# Minibinder variants against a cyanobacterial chemotaxis response regulator

The target was a chemotaxis signal transduction system response regulator protein from Cyanobacteriota.

Target sequence: MSKIEKIKVVLIEDSAVALEILQRLISSSEQIEVVGTAMDGAAGLEVIERTQPDVICTDLQMPGMDGLEFTREVMKRFPRPVLVISNAVQPTDVDNIYNLMQAGALDFFPKPTAGSAEDYERLKSTLITKIRVLASKKVG

Starting binder sequence: SEDYLFELTPEQEREVKRIISRLVRLFKRFRRLIKRLARRPRGGVEEARRAYRRLMRAYRRQARRTRAYRLKKFIELLLQASEKLYVEFLRSR

The two are predicted to dock like this:
Amino acid sequence: MSKIEKIKVVLIEDSAVALEILQRLISSSEQIEVVGTAMDGAAGLEVIERTQPDVICTDLQMPGMDGLEFTREVMKRFPRPVLVISNAVQPTDVDNIYNLMQAGALDFFPKPTAGSAEDYERLKSTLITKIRVLASKKVG
Amino acid sequence: SEDYLFELTPEQEREVKRIISRLVRLFKRFRRLIKRLARRPRGGVEEARRAYRRLMRAYRRQARRTRAYRLKKFIELLLQASEKLYVEFLRSR
């Protein structure tokens, strides 16, 4: 019997709460599998090398290697579509977002919070759709 | 209608960079205006509204003209950031 291969995702997120929420949102899809997680950029690069994901989701700001530095290393070593998970877009973040795009990030998704229960289905659908779109694209 | 360019030639990258720089300048100008108007004890709603509408027209025009995926997504984020500033300003009035 053959199985339909799932889209492989790696999540890089330094908040355990946010990581658990993102895993739950993504795992609700039968088409997507979280194949690895990391709580910082350096561990993330090791996980990506080992698991060879189709899409990488990374936090914008992390201790040590932040999302910008991480994105640059990904595009240098293991080019893959990168989705940036960020807190609500703040007006002061525009330059940071521009730099991430220059480094190779393709899209952005707001970091989920515990207080958005009525928004859960919309966030889930949006995140799954973005991952599916990105997984279909080549990056080099 | 969904066929955007994910990989860009060096010339296309330069053009996207120029466009983003222009849009960032427009956004920063709007942000400065909102901050200035917010310092007033009241008023400024019509001035903010005109500037906001002008900014939104610039974003939408560029979004319709571009095939670059990253630029389209960047414009979507600028729209969100600008709307947040504008709505927060209106709430403060």

The structures and binding effects described here, however plausible, were computed rather than measured.

## Round 1: V24H+R70L

Of the starting design and the V24H+R70L variant, the better predicted binder was the variant, which became the reference. On binder helix 1, V24 had rested against target V94, whereas H24 hydrogen-bonded to D95 and lay against Y98. On helix 3, L70 gave up the arginine's hydrogen bond to the target M101 backbone but kept nonpolar contact with M101, and touched F108 in place of L106. The salt bridge to target D95 passed from binder K28 to R31. Either substitution could have supplied the gain.

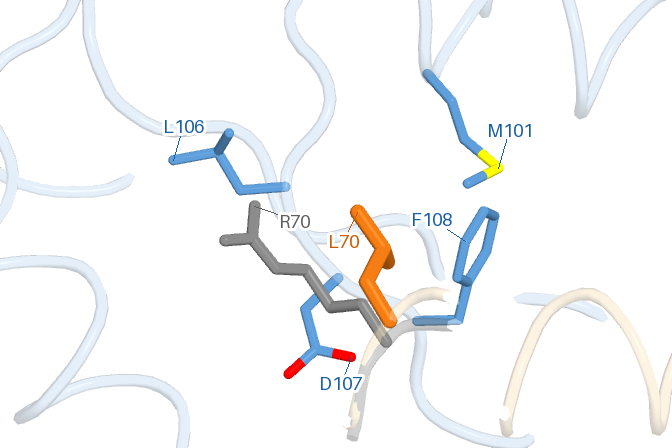
R70L near target M101, L106 and F108, with the earlier binder overlaid on the new pose, the old side chain gray, the new one orange and target residues blue. Here and below, any dashes link polar atoms that lie close in one sampled model; the discussion ignores those that don't recur across predictions.

## Round 2: Y69D+F74R

When introduced into the reference, Y69D+F74R severely impaired predicted binding, leaving no reliable model of the complex. On helix 3, Y69 had contacted target D107, and F74 had covered I97, Y98 and M101. An acid beside D107 and a charge on that hydrophobic patch were both plausible causes.

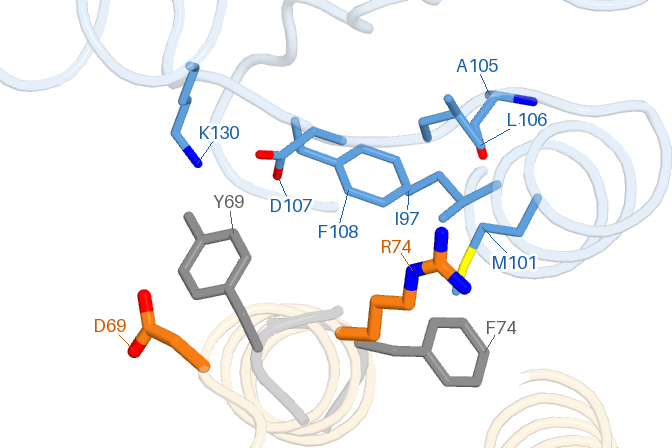
F74R and Y69D overlaid on the reference pose, near target I97, M101 and D107.

## Round 3: L5N+K84S

The binder carrying L5N+K84S roughly matched the reference in predicted binding and was not kept. Loop position 5 made no lasting target contact with either side chain. K84, on helix 3, had hydrogen-bonded to the target V89 backbone and leaned on V89 and P91, while S84 only grazed P91. The lysine's contacts therefore appeared dispensable.

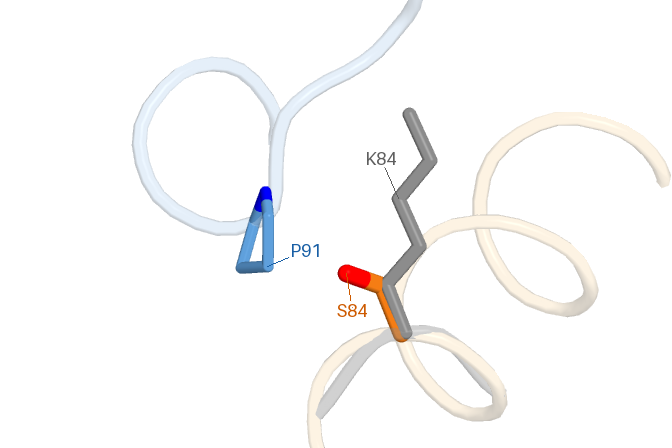
K84S beside target P91, with the earlier binder overlaid on the new pose.

## Round 4: F27V+L85A

Modeling suggested that, upon F27V+L85A, the binder lost affinity. F27, on helix 1, had spanned target P91 and V94, but valine reached only V94. On helix 3, alanine lost the contact that L85 had made with P91. Both shorter side chains withdrew nonpolar surface from the same proline, which probably explained the decline.

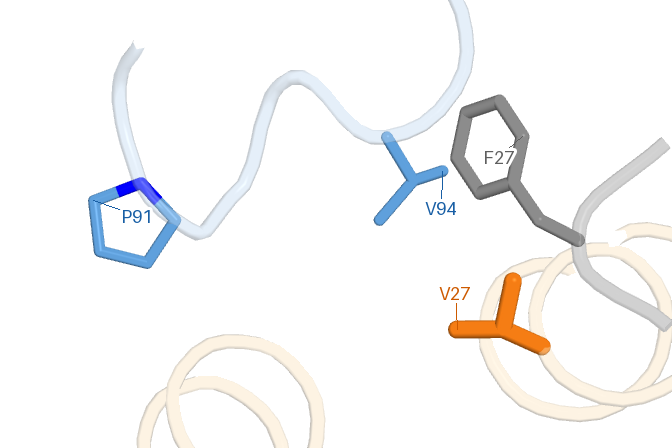
F27V with target P91 and V94.

## Round 5: H24D+L77W

The H24D+L77W change seemed to hurt badly in the predictions, and the variant could not be placed on the target with confidence. H24D put a negative charge where histidine had hydrogen-bonded to target D95, inviting repulsion. On helix 3, L77 had fitted against target V89 and I97, where tryptophan may have been too bulky. The two effects could not be separated.

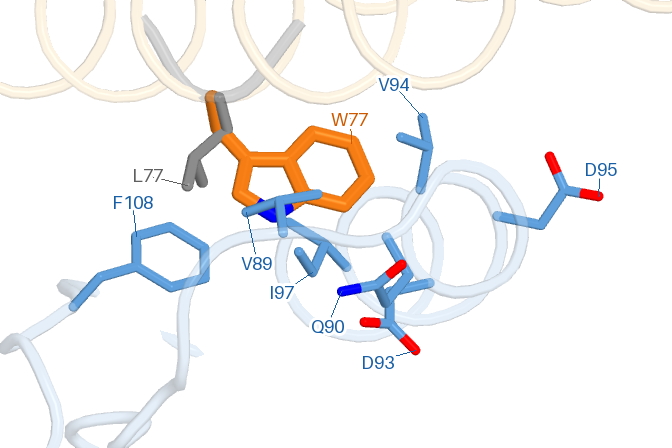
L77W overlaid on the reference pose, among target V89, V94, I97 and F108.

## Round 6: I20L+L85Y

Predicted affinity for I20L+L85Y showed no real departure from the reference, which stayed in place. On helix 1, L20 met target Y98 and M101 as isoleucine had, while Y85 lost the leucine's contact with target P91. Elsewhere, binder K17 engaged target Q102, and binder S21 lost a hydrogen bond to Y98. Position 20 seemed to accept a similar hydrophobic side chain.

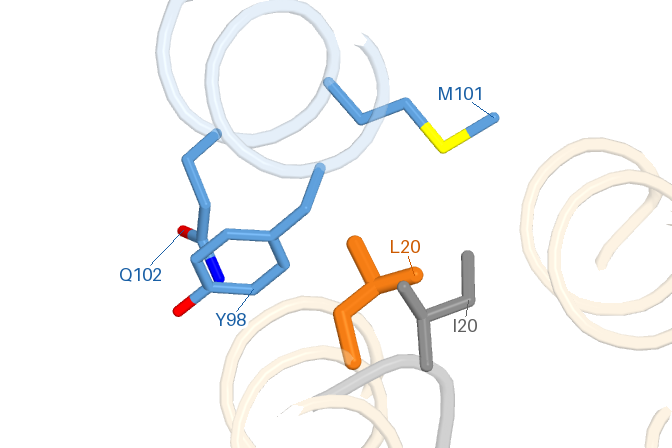
I20L with target Y98, M101 and Q102.

## Round 7: F27L+R31K

Between the reference and the F27L+R31K variant, the better predicted binder was the reference. L27 kept target V94 but no longer reached P91. One turn along helix 1, K31 preserved the arginine's hydrogen bond to the target P91 backbone and its salt bridge with D95, and also lay against P91. The missing aromatic ring was thus the likelier cause, in line with round 4, although lysine may have contributed.

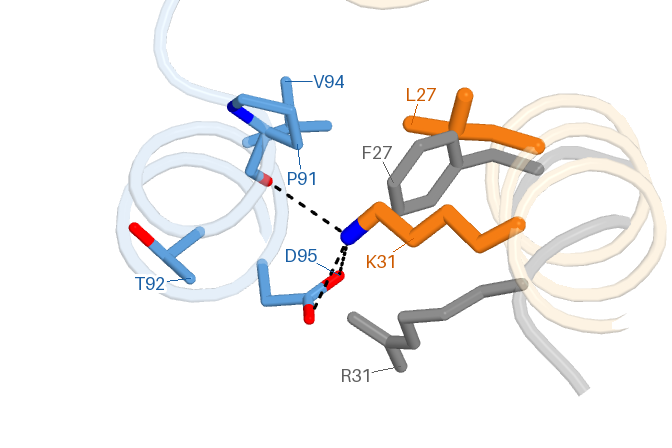
R31K and F27L with target P91, T92, V94 and D95.

## Round 8: F27V+L77P

Once introduced, F27V+L77P greatly weakened computed binding, and no trustworthy pose emerged. F27V had been part of a milder decline in round 4, which suggested that L77P added much of the damage. Proline lacks the backbone NH needed for helical hydrogen bonding, so it may have distorted helix 3 while also removing the leucine that met target V89 and I97.

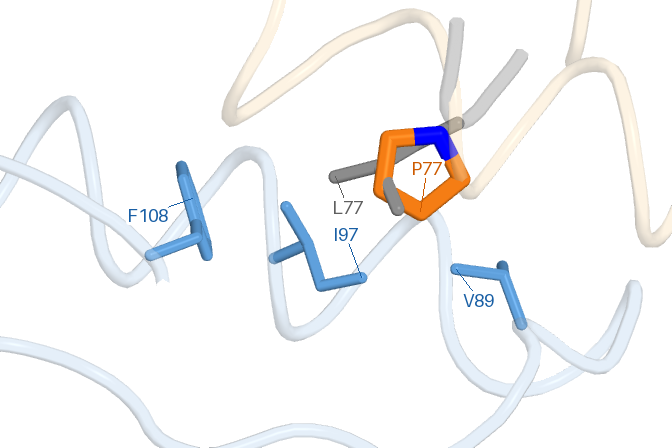
L77P overlaid on the reference pose, near target V89, I97 and F108.

## Round 9: E7D+L85F

Carrying E7D+L85F, the binder was predicted to perform about as well as the reference, and neither substitution was retained. Loop residue 7 exchanged a glancing contact with target K137 for one with K138. F85 only brushed target P91, where leucine had sat more closely, and binder K17 gained a backbone hydrogen bond to target Q102. Both substituted positions looked peripheral.

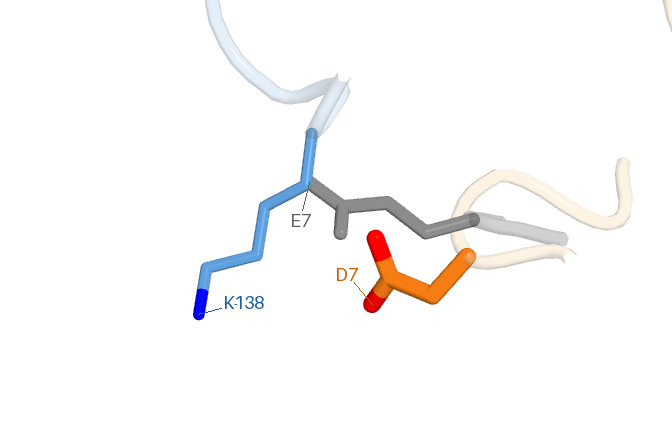
E7D beside target K138, with the earlier binder overlaid on the new pose.

## Round 10: H24Y+Y69K

Modeling indicated that, with H24Y+Y69K, the binder roughly retained its affinity, so the reference stood. Y24 kept the hydrogen bond to target D95 and lay against V94, D95 and Y98, suggesting that another ring with a hydrogen-bond donor could stand in for histidine. K69 lost the tyrosine's contact with target D107 at no evident cost, unless Y24 compensated.

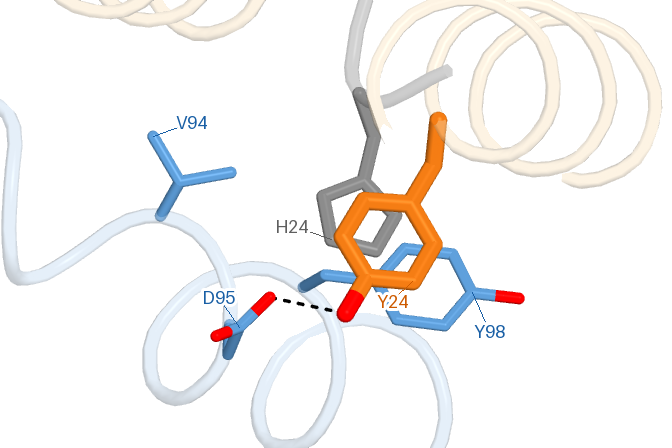
H24Y with target V94, D95 and Y98.

## Round 11: I20Q+L85Q

The I20Q+L85Q pair appeared to do great harm to predicted binding, yielding no dependable complex. Polar amides replaced the side chains that had met target Y98 and M101 (I20) and P91 (L85). Because losing the position 85 contact had been tolerated in round 6, the more likely problem was glutamine at position 20, facing a largely nonpolar surface.

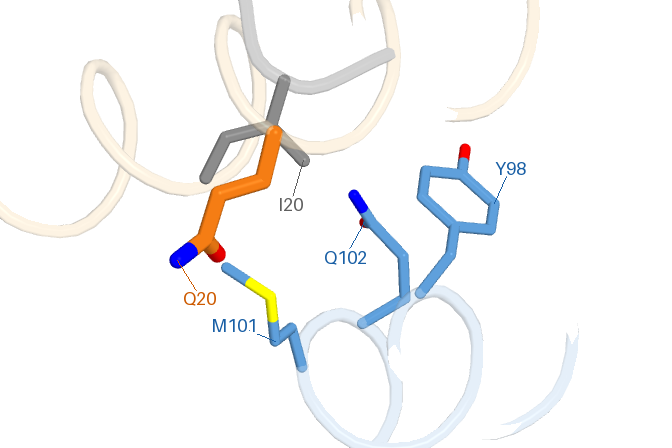
I20Q overlaid on the reference pose, near target Y98, M101 and Q102.

## Round 12: E7D+F27N

For E7D+F27N, computed affinity fell far below the reference, and the binding mode was uncertain. E7 had only skimmed target K137, and E7D had been tolerated in round 9. That pointed to F27N, whose small polar side chain was presumably a poor replacement for a phenyl ring over target P91 and V94.

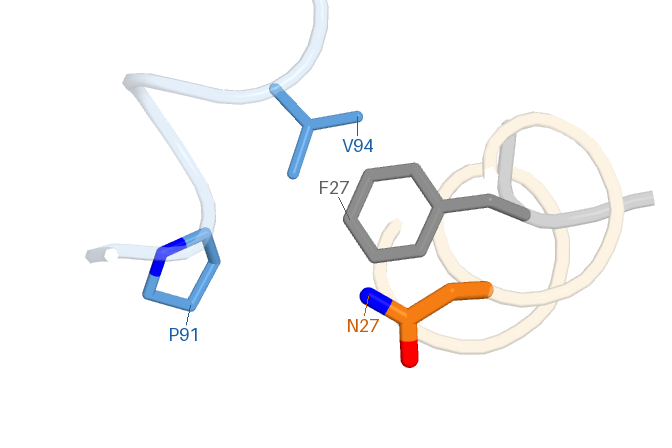
F27N overlaid on the reference pose, near target P91 and V94.

## Round 13: E7D+A81L

Of the reference and the E7D+A81L variant, neither was clearly the better predicted binder, and the reference was kept. On helix 3, L81 settled against target V89, Q90, P91 and V94, which alanine had scarcely reached. D7 contacted target K138, and binder K17 formed hydrogen bonds with target Q102. The added contacts did not explain the level result.

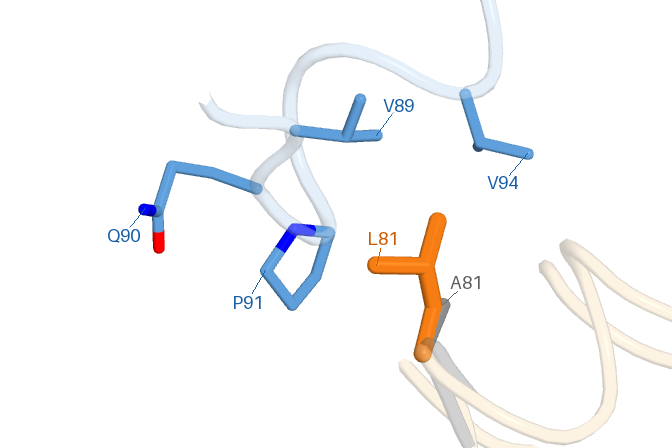
A81L among target V89, Q90, P91 and V94, with the earlier binder overlaid on the new pose.

## Round 14: A81D+L85A

When placed in the reference, A81D+L85A impaired predicted binding. D81 sat against target P91 and V94, while A85 lost touch with P91. Binder L77 also left target V89, and the salt bridge to target D95 moved from binder R31 back to K28. Since leucine had been tolerated at position 81, the cost of shielding a charge from water seemed a likelier cause than size, though L85A may have shared the blame.

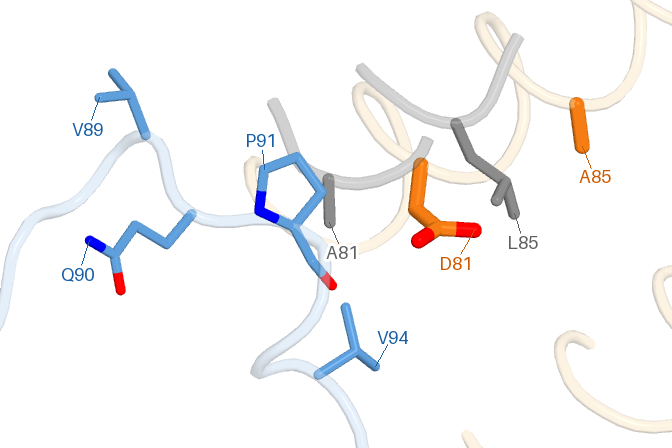
A81D and L85A with target V89, Q90, P91 and V94.

## Round 15: H24V+L85I

The binder bearing H24V+L85I fell far short of the reference in the predictions, with no credible bound structure. Valine could not make the histidine's hydrogen bond to target D95 and offered no ring to Y98. L85I, beside target P91, was a conservative change at an otherwise tolerant position, so H24V was the stronger suspect. The contacts did not fully explain the size of the drop, since the starting design had also carried V24.

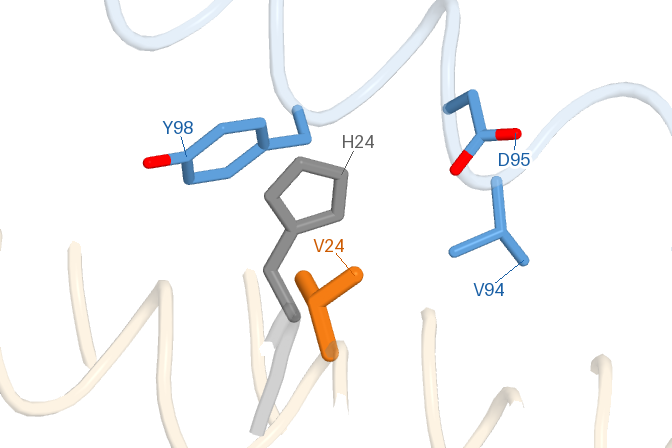
H24V with target V94, D95 and Y98.

## Round 16: E7W+F74D

Modeling suggested that, upon E7W+F74D, the binder lost much of its affinity and had no well-defined placement. E7W added bulk to a loop that had hardly met target K137. F74D replaced the ring covering target I97, Y98 and M101 with a carboxylate. Together with round 2, this suggested that position 74 tolerated neither charge, although neither was tested alone.

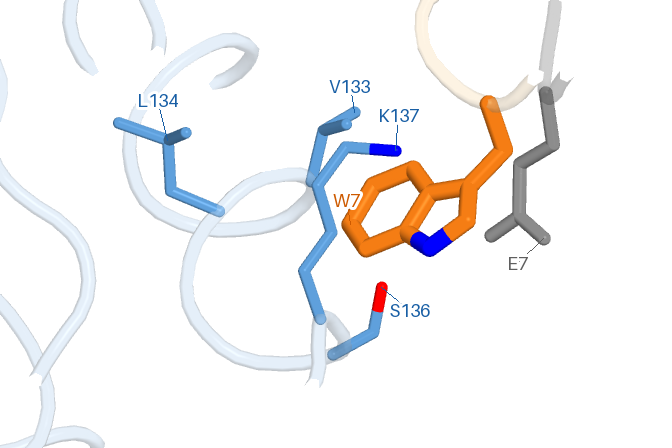
E7W overlaid on the reference pose, near target V133, L134, S136 and K137.

## Round 17: I20M+Q80M

The I20M+Q80M change seemed to help greatly in the predictions, and the variant became the reference. M20 kept the isoleucine's contacts with target Y98 and M101. On helix 3, Q80 had only grazed target V89, whereas M80 lay against both V89 and F108, plausibly extending the hydrophobic interface with its flexible, nonpolar side chain. Binder K17 also hydrogen-bonded to target Q102, but similar contacts had come without a gain in rounds 6, 9 and 13. Neither methionine was tested alone, so the credit belonged to the pair.

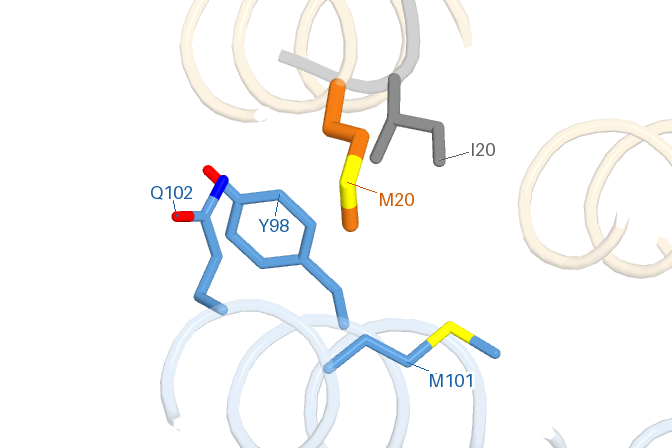
I20M with target Y98, M101 and Q102.

## Round 18: R31K+E76L

Predicted affinity for R31K+E76L showed a steep decline from the new reference. Unlike in round 7, K31 lost both the hydrogen bond to the target P91 backbone and the salt bridge with D95. Position 76, on helix 3, made no lasting target contact before or after. Binder M80 also left target F108, and binder Y69 left V133 and L134. New contacts, including a salt bridge from binder K73 to target D107, apparently did not compensate. Either substitution could have shifted the interface.

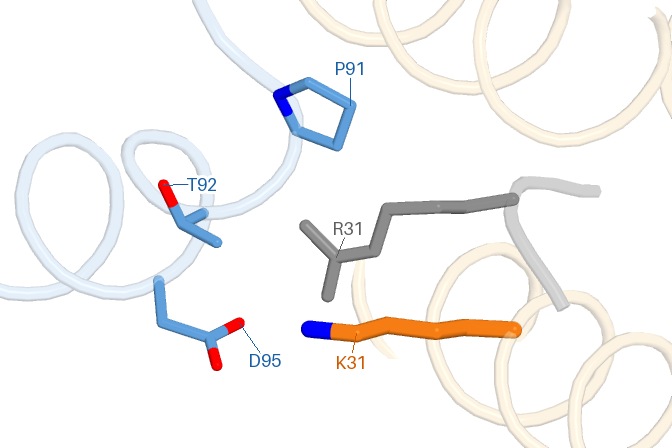
R31K with target P91, T92 and D95.

## The best design and what the predictions favored

The best design came from round 17. It carried I20M+V24H+R70L+Q80M and was predicted to bind far better than the start, with a confidently modeled interface.

Final binder sequence: SEDYLFELTPEQEREVKRIMSRLHRLFKRFRRLIKRLARRPRGGVEEARRAYRRLMRAYRRQARRTRAYLLKKFIELLLMASEKLYVEFLRSR

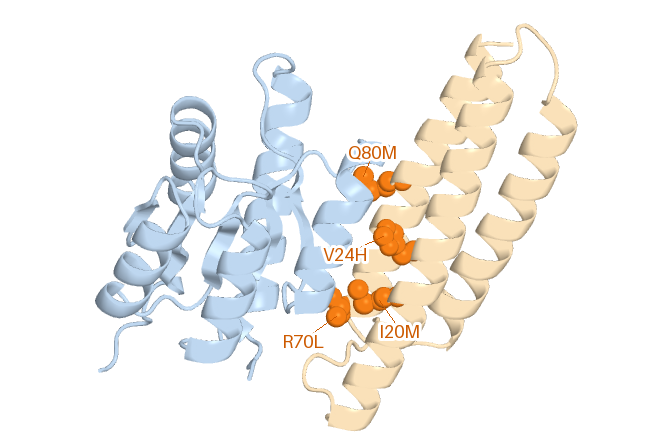
The whole final complex, with the target pale blue, the binder pale orange and the side chains that differ from the start as orange spheres.

The predictions favored broad hydrophobic coverage of the target from V89 to F108. On binder helix 1, this meant methionine or a similar nonpolar residue at position 20, against target Y98 and M101, and phenylalanine at 27, across P91 and V94. On helix 3, the best design set L70 against target M101 and L106, F74 against Y98 and M101, L77 against A88, V94, I97 and F108, and M80 against V89 and F108.

The favored polar contacts centered on target D95, which was served by a hydrogen-bonding ring at binder position 24 (histidine, or apparently tyrosine) and by arginine at 31. Binder positions 5, 84 and 85 looked more forgiving, and extra contacts alone did not ensure a predicted gain.

With the caveat that all substitutions came in pairs, the predictions argued against charge at binder position 74, aspartate at 24, 69 or 81, polar side chains at 20 or 27, smaller aliphatic ones at 24 or 27, lysine at 31, and tryptophan or proline at 77.